Mutating a nanobody against a copper-binding helical bundle

The binder covers a helical surface on a four-helix bundle copper-binding protein from Haloarcula. Glutamates are plentiful on this surface, and among them lie a histidine, a tryptophan and some smaller nonpolar side chains. All structures and binding effects described here are computed, and none has been tested by experiment.

Target sequence: MSQPLTDAAHLSERERECLELCRHAVEVCEWCADECAGLDGMTECVRHCRDVTDVASLHCKLLARGSAHREALAGLCATVCRQCAEECRQHDHDHCRACAEVLSECAEACESMVK

Starting nanobody sequence: QVQLVESGGGLVQAGGSLRLSCAASGSVRLLKGSGWYRQAPGKERELVAAITTGGSTEYADSVKGRFTISRDNAKNTVYLQMNSLKPEDTAVYYCNFGYTLRLVVTEGSVGYWGKGTPVTVSS

Predicted complex (target, then binder):
Amino acid sequence: MSQPLTDAAHLSERERECLELCRHAVEVCEWCADECAGLDGMTECVRHCRDVTDVASLHCKLLARGSAHREALAGLCATVCRQCAEECRQHDHDHCRACAEVLSECAEACESMVK
Amino acid sequence: QVQLVESGGGLVQAGGSLRLSCAASGSVRLLKGSGWYRQAPGKERELVAAITTGGSTEYADSVKGRFTISRDNAKNTVYLQMNSLKPEDTAVYYCNFGYTLRLVVTEGSVGYWGKGTPVTVSS
């Protein structure tokens, strides 16, 4: 008997939390990048947001299927989240501050996966 | 831009009940965290209850078993059912919506706060 995809993943509680945070990070970074469009001086913020969405999306996929590579990718995901959060903190826009907070939370969860 | 509308406060006798409501409107899609905080005169604002869109909850010890937080994600509205009210529950109650999935927010967190709803519990 097949299980729904979420049941079949057999994620630990920590993995489920990380998955939820990475999904949210993708959404917030897409929003932040869109809000940055048309604003001067935000090119680096957009580039970092795009890196987060790419890596966090992949992390979600690897978590869902229990890939042997999910812990190595969690390390990269934490790195890109923290770099993006640091870039976002340099800007005085609500979407940047919110993005930085969400990405710091996501990075903590990804870091816990590596240990 | 986000706007919060709080309702449901007022004066009630000890042992009574109130239901607080806080509806968020505007750019609310990413507001995954929410909760109720309270501040009595001369005291710091404290958590009462928090809830995420995923249904995770946290309660202050002083209200466990008496208060129930709930959230209608389709309406972006958070509710606090307050039963068995005590004079110690007298405070201004503030709703909060925020972007993080942390259940308890701090002063520096980015988010939106209601204007406050006074609740008075008479002995």

Residues are numbered sequentially along each chain, without an antibody numbering scheme. Mutations are always in the binder. Each variant is compared with the reference, the best design so far, which at first is the starting nanobody.

1. Gain, loss or no change from Arg102Ser? A large predicted loss. In CDR3, Arg102 lies against target Glu105, hydrogen-bonds to it through the backbone and forms a salt bridge with target Glu108. Serine keeps only the backbone bond, and the binder shifts its pose. A long, positive side chain probably helps anchor the loop among these glutamates.

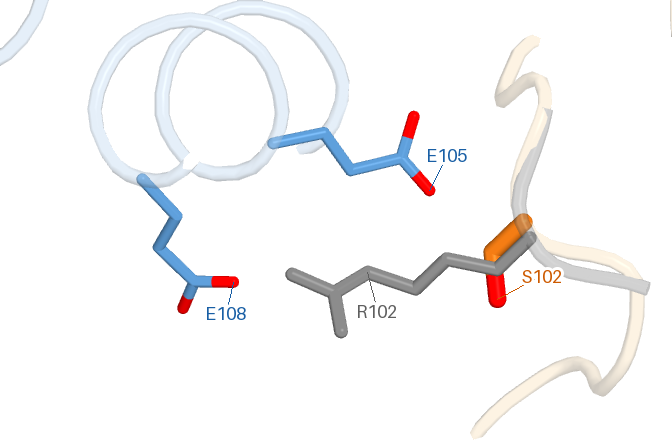
Arg102Ser is shown near target Glu105 and Glu108, with the old side chain in gray, the new one in orange and target residues in blue. Throughout, dashed lines are the polar contacts of just the one model drawn; the description keeps to bonds found in a majority of the models.

2. If we make Ser56Arg, do we lose affinity? No, predicted affinity is about the same. Ser56 in CDR2 has no lasting contact with the target, whereas arginine reaches target Glu20 and forms a salt bridge. An exposed ion pair may earn little once the cost of displacing water is paid. The reference keeps serine.

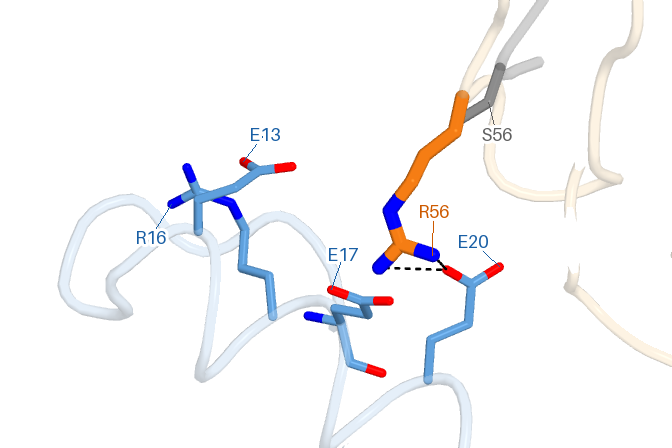
Ser56Arg is shown with target Glu13, Arg16, Glu17 and Glu20.

3. Does the Tyr99Arg variant outperform the reference at binding? No, it is predicted to do far worse. Tyr99 in CDR3 rests against target Trp31 and Ala98 and makes a backbone hydrogen bond to target His24. With arginine, no reliable binding pose emerges. Even on an acidic target, this nonpolar patch seems better suited to a ring than to a charge.

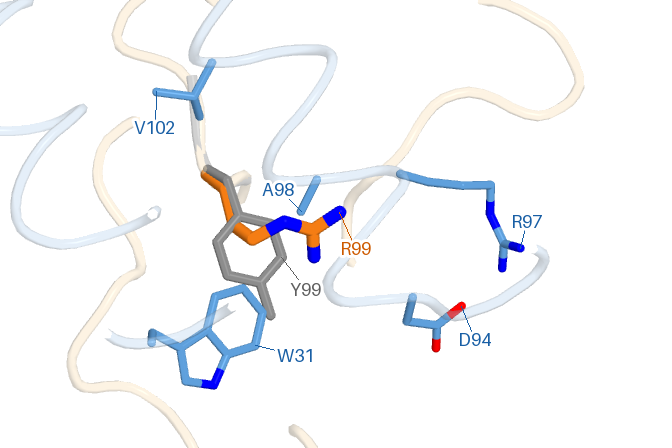
Tyr99Arg is overlaid on the reference pose, with target Trp31, Asp94, Arg97, Ala98 and Val102.

4. What does Thr100Asn/Leu101Asp/Arg102Asn do to affinity for the target? It sharply reduces predicted affinity, and the pose becomes uncertain. In the reference, Thr100 touches target Glu101 and Val102, while Leu101 lies against target Glu20, Leu21 and His24. Aspartate brings negative charge toward the glutamates, and Asn102 lacks the charge that paired with target Glu108. Either could hurt, but the effects cannot be separated here.

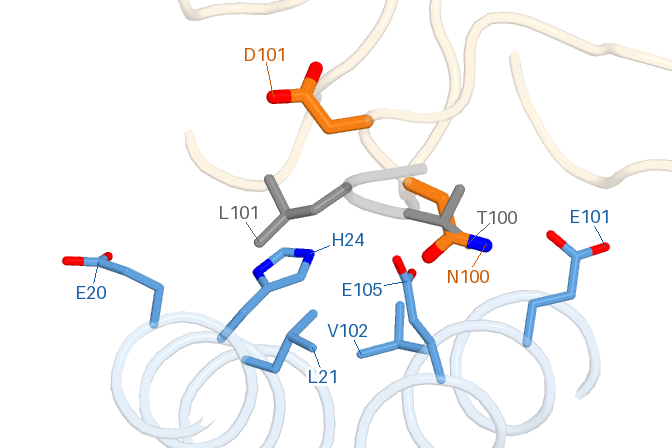
Thr100Asn and Leu101Asp are shown with target Glu20, Leu21, His24, Glu101, Val102 and Glu105.

5. Does Gly54Phe bring a gain, a loss or no change? Essentially no change is predicted. Gly54 in CDR2 makes no steady contact. The new ring settles against target Glu20, but binder Leu101 loses its own contact with that residue. One contact may simply replace another, and the mutation is not kept.

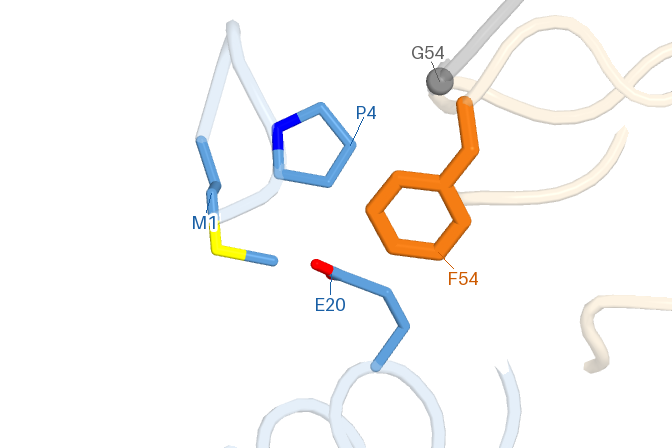
Gly54Phe is shown with target Met1, Pro4 and Glu20.

6. If we make Tyr99Gln/Gly108Thr/Ser109Arg, do we lose affinity? Yes, predicted affinity falls steeply, and the binder cannot be placed with confidence. Glutamine removes the ring that meets target Trp31 and Ala98. The other mutations enlarge CDR3 residues that only graze target Glu101. Loss of the ring would fit variant 3, though crowding in the loop could also contribute.

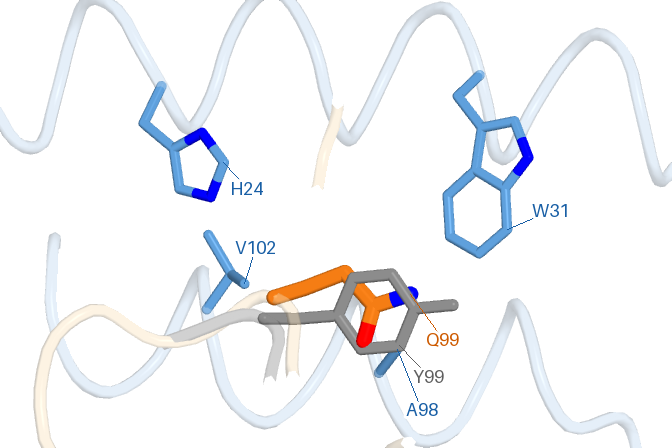
Tyr99Gln is shown with target His24, Trp31, Ala98 and Val102.

7. Does the Lys32His variant bind better than the reference? No, it is predicted to bind much worse, with no dependable pose. Lys32 in CDR1 runs alongside target His24 and forms a salt bridge with target Glu27. Histidine is shorter and mostly uncharged at neutral pH, so it probably cannot supply that pairing.

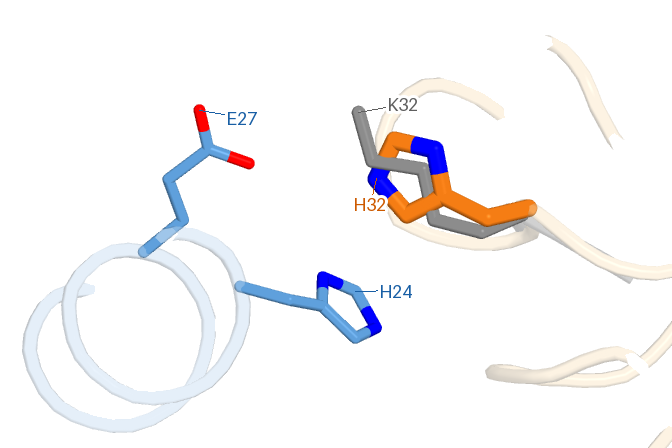
Lys32His is overlaid on the reference pose, with target His24 and Glu27.

8. What does Thr100Gly do to affinity? It raises predicted affinity, and this variant becomes the reference. Thr100 presses against target Glu101 and Val102, whereas glycine only brushes them and Glu105. Elsewhere, binder Arg102 gains a salt bridge with target Glu17, and binder Ser109 gains a hydrogen bond to target Glu101. Removing the branched side chain may let CDR3 settle more favorably.

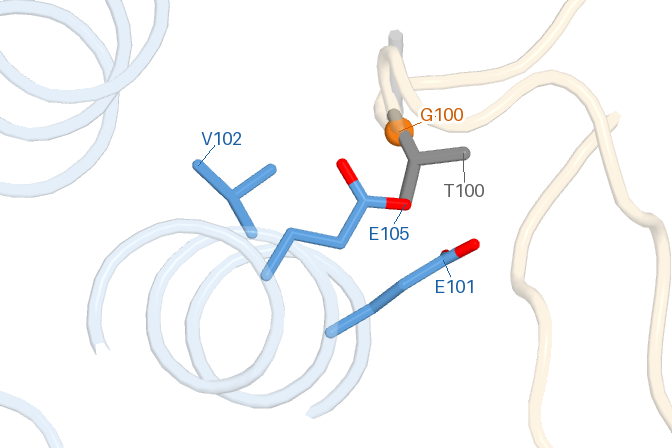
Thr100Gly is shown with target Glu101, Val102 and Glu105.

9. Gain, loss or no change from Ser109Leu? A large loss is predicted, and the model finds no convincing pose. The serine now hydrogen-bonds to target Glu101. Leucine has no hydroxyl and would put nonpolar bulk beside a carboxylate, which probably explains the result.

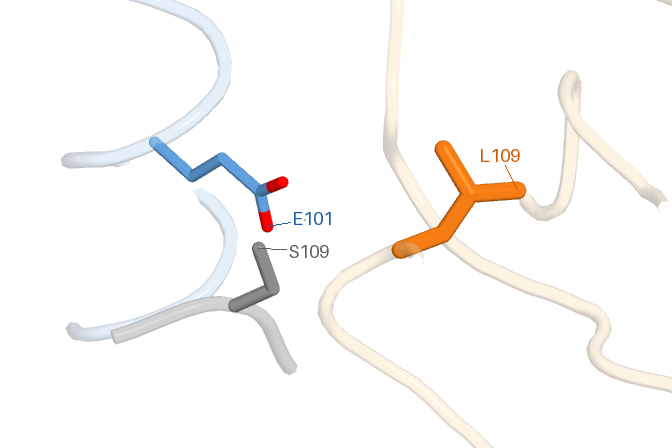
Ser109Leu is overlaid on the reference pose, with target Glu101.

10. If we make Gly54Phe now that Gly100 is in place, do we lose affinity? No, predicted affinity holds roughly steady. Glycine 54 just skims target Glu20, and phenylalanine makes fuller contact with it. As in variant 5, the ring is accommodated without a clear benefit, so the reference stands.

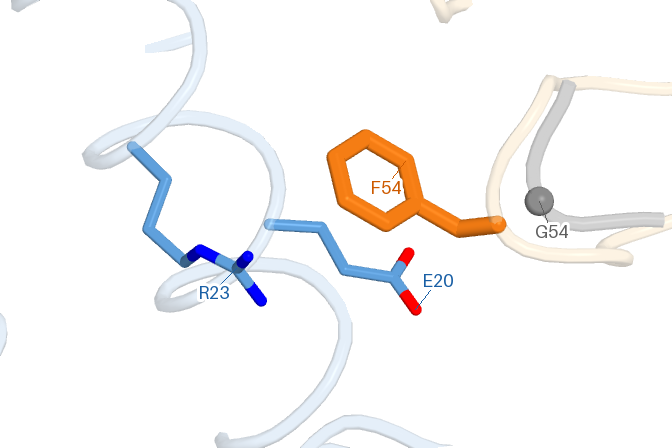
Gly54Phe is shown with target Glu20 and Arg23.

11. Does Leu30Met/Lys32Arg/Ser56Arg outperform the reference? No, it underperforms in the prediction. In CDR1, Met30 keeps leucine's contacts with target Val28 and Trp31 and adds Glu27, while Arg32 preserves lysine's contacts with target His24 and Glu27. Arg56 pairs with target Glu20, but binder Arg102 loses its bridge to target Glu17. These contacts do not clearly explain the decline, and no single mutation can be blamed.

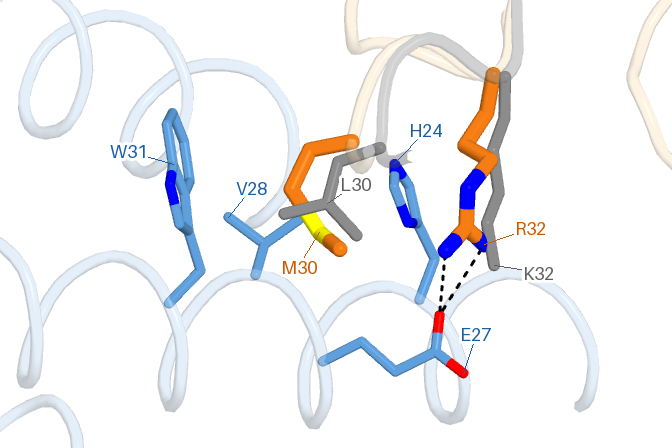
Leu30Met and Lys32Arg are shown with target His24, Glu27, Val28 and Trp31.

12. How does Tyr99Ile/Gly100Ala/Leu101His affect affinity? It greatly lowers predicted affinity. Ile99 keeps tyrosine's contacts and adds target Val28 and Val102, Ala100 meets target Glu101, and His101 adds hydrogen bonds to target Glu20 and Glu105. However, binder Lys32 trades target Glu27 for Glu20, binder Leu30 leaves target Val28, and binder Arg102 loses target Glu17. Together, the mutations seem to gain local contacts at the expense of the wider fit.

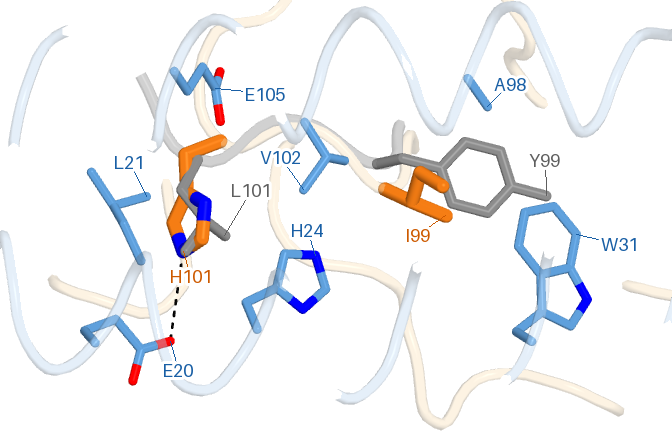
Tyr99Ile and Leu101His are shown with target Glu20, Leu21, His24, Trp31, Ala98, Val102 and Glu105.

13. Is Leu30Ile a gain, a loss or no change? It is a large predicted loss. Leucine touches both target Val28 and Trp31, but isoleucine retains only Trp31. The two are equally large and similarly nonpolar, so shape is the likely cause: isoleucine branches closer to the backbone and may not fill the same space.

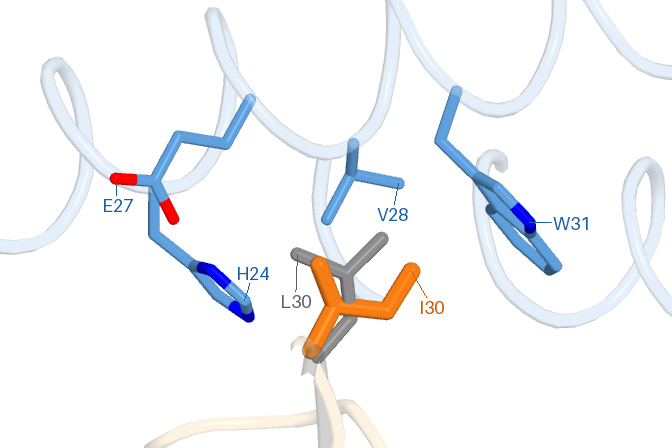
Leu30Ile is shown with target His24, Glu27, Val28 and Trp31.

14. If we make Tyr99Trp/Arg102Tyr/Val110Tyr, do we lose affinity? Yes, predicted affinity drops heavily, and no trustworthy pose remains. Tryptophan enlarges the ring beside target Trp31, and Tyr102 gives up the charge that paired with target Glu17 and Glu108. Tyr110 adds bulk where valine sits against target Arg97 and Ala98. Crowding and lost charge are both plausible causes.

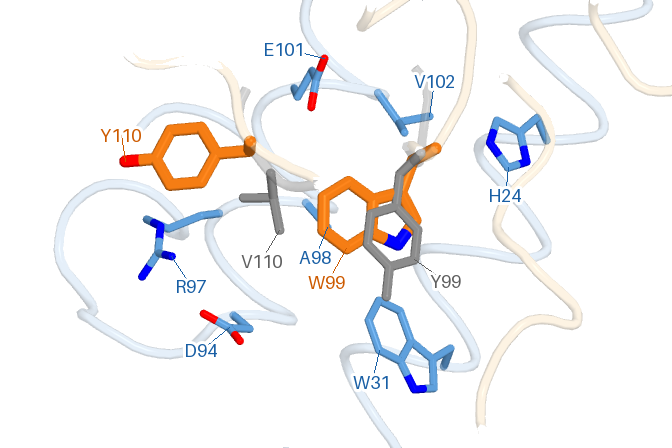
Tyr99Trp and Val110Tyr are overlaid on the reference pose, with target His24, Trp31, Asp94, Arg97, Ala98, Glu101 and Val102.

15. Does the Gly54Phe/Ser56Arg/Arg102Lys variant outperform the reference? Yes, it is predicted to bind better and becomes the new reference. Where glycine and serine only grazed target Glu20, Phe54 lies against it, and Arg56 bridges to target Glu13 and Glu20 while touching Glu17. Lys102 gives up the bridge to target Glu17 but keeps arginine's contacts with Glu105 and Glu108. Binder Leu30 also reaches target Glu27. CDR2 may be taking over this acidic patch from CDR3. Gly54Phe and Ser56Arg each made little difference alone, and Arg102Lys is not tested alone, so the credit belongs to the combination.

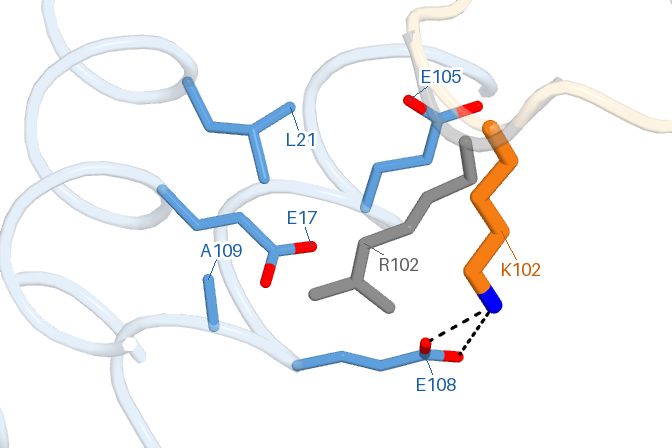
Arg102Lys is shown with target Glu17, Leu21, Glu105, Glu108 and Ala109.

16. What does Glu58Asn do to affinity for the target? It raises predicted affinity, and the mutation joins the reference. Neither residue at this CDR2 position makes steady contact with the target, so contacts do not explain the gain. Removing a negative charge may ease long-range repulsion from the acidic surface.

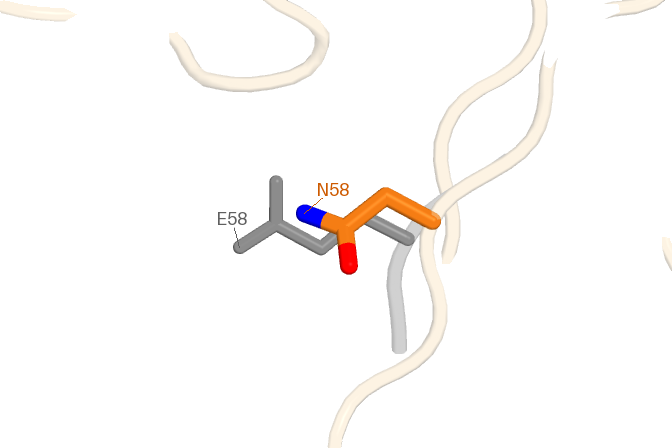
Glu58Asn is shown with no target residue close enough to be drawn.

17. Gain, loss or no change from Leu101His? A large predicted loss. Histidine keeps leucine's contacts with target Leu21 and His24 and its backbone bond to target Glu105. Elsewhere, binder Phe54 gains target Glu17 and binder Val110 gains target Asp94. But binder Leu30 loses target Val28, and the salt bridges from binder Lys32 to target Glu27 and from binder Arg56 to target Glu13 disappear. The same CDR1 contacts vanish in variant 12, suggesting that a polar ring here disturbs how the whole binder sits.

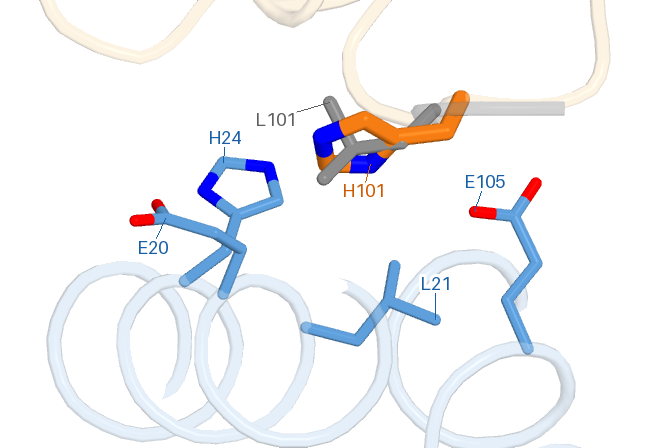
Leu101His is shown with target Glu20, Leu21, His24 and Glu105.

The best design overall is variant 16, which carries Gly54Phe/Ser56Arg/Glu58Asn/Thr100Gly/Arg102Lys. It is predicted to bind far better than the starting nanobody, and its interface is modeled with confidence.

Final nanobody sequence: QVQLVESGGGLVQAGGSLRLSCAASGSVRLLKGSGWYRQAPGKERELVAAITTFGRTNYADSVKGRFTISRDNAKNTVYLQMNSLKPEDTAVYYCNFGYGLKLVVTEGSVGYWGKGTPVTVSS

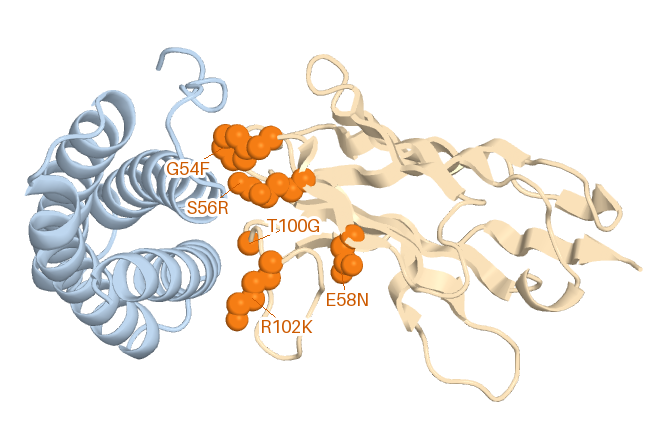
The final complex is shown with the target in pale blue, the binder in pale orange and the side chains that differ from the start as orange spheres.

On this target, the predictions favor well-fitted nonpolar contacts supported by positive charges. Binder Leu30 and Tyr99 cover the patch around target Trp31, Leu101 meets target Leu21 and His24, and Val110 lies against target Arg97 and Ala98. Long, positive side chains suit binder position 32, facing Glu27, and position 102, facing Glu108. Phe54 and Arg56 cover the region around target Glu20, though they are favored only in combination with Lys102. The predictions also favor glycine at binder position 100, a small hydrogen-bonding serine at 109 and neutral asparagine over glutamate at 58.

They argue against removing the charge at binder position 32 or 102, and against isoleucine at 30, arginine at 99, histidine at 101 and leucine at 109. A new contact is not enough to raise predicted affinity, especially when established contacts elsewhere are lost.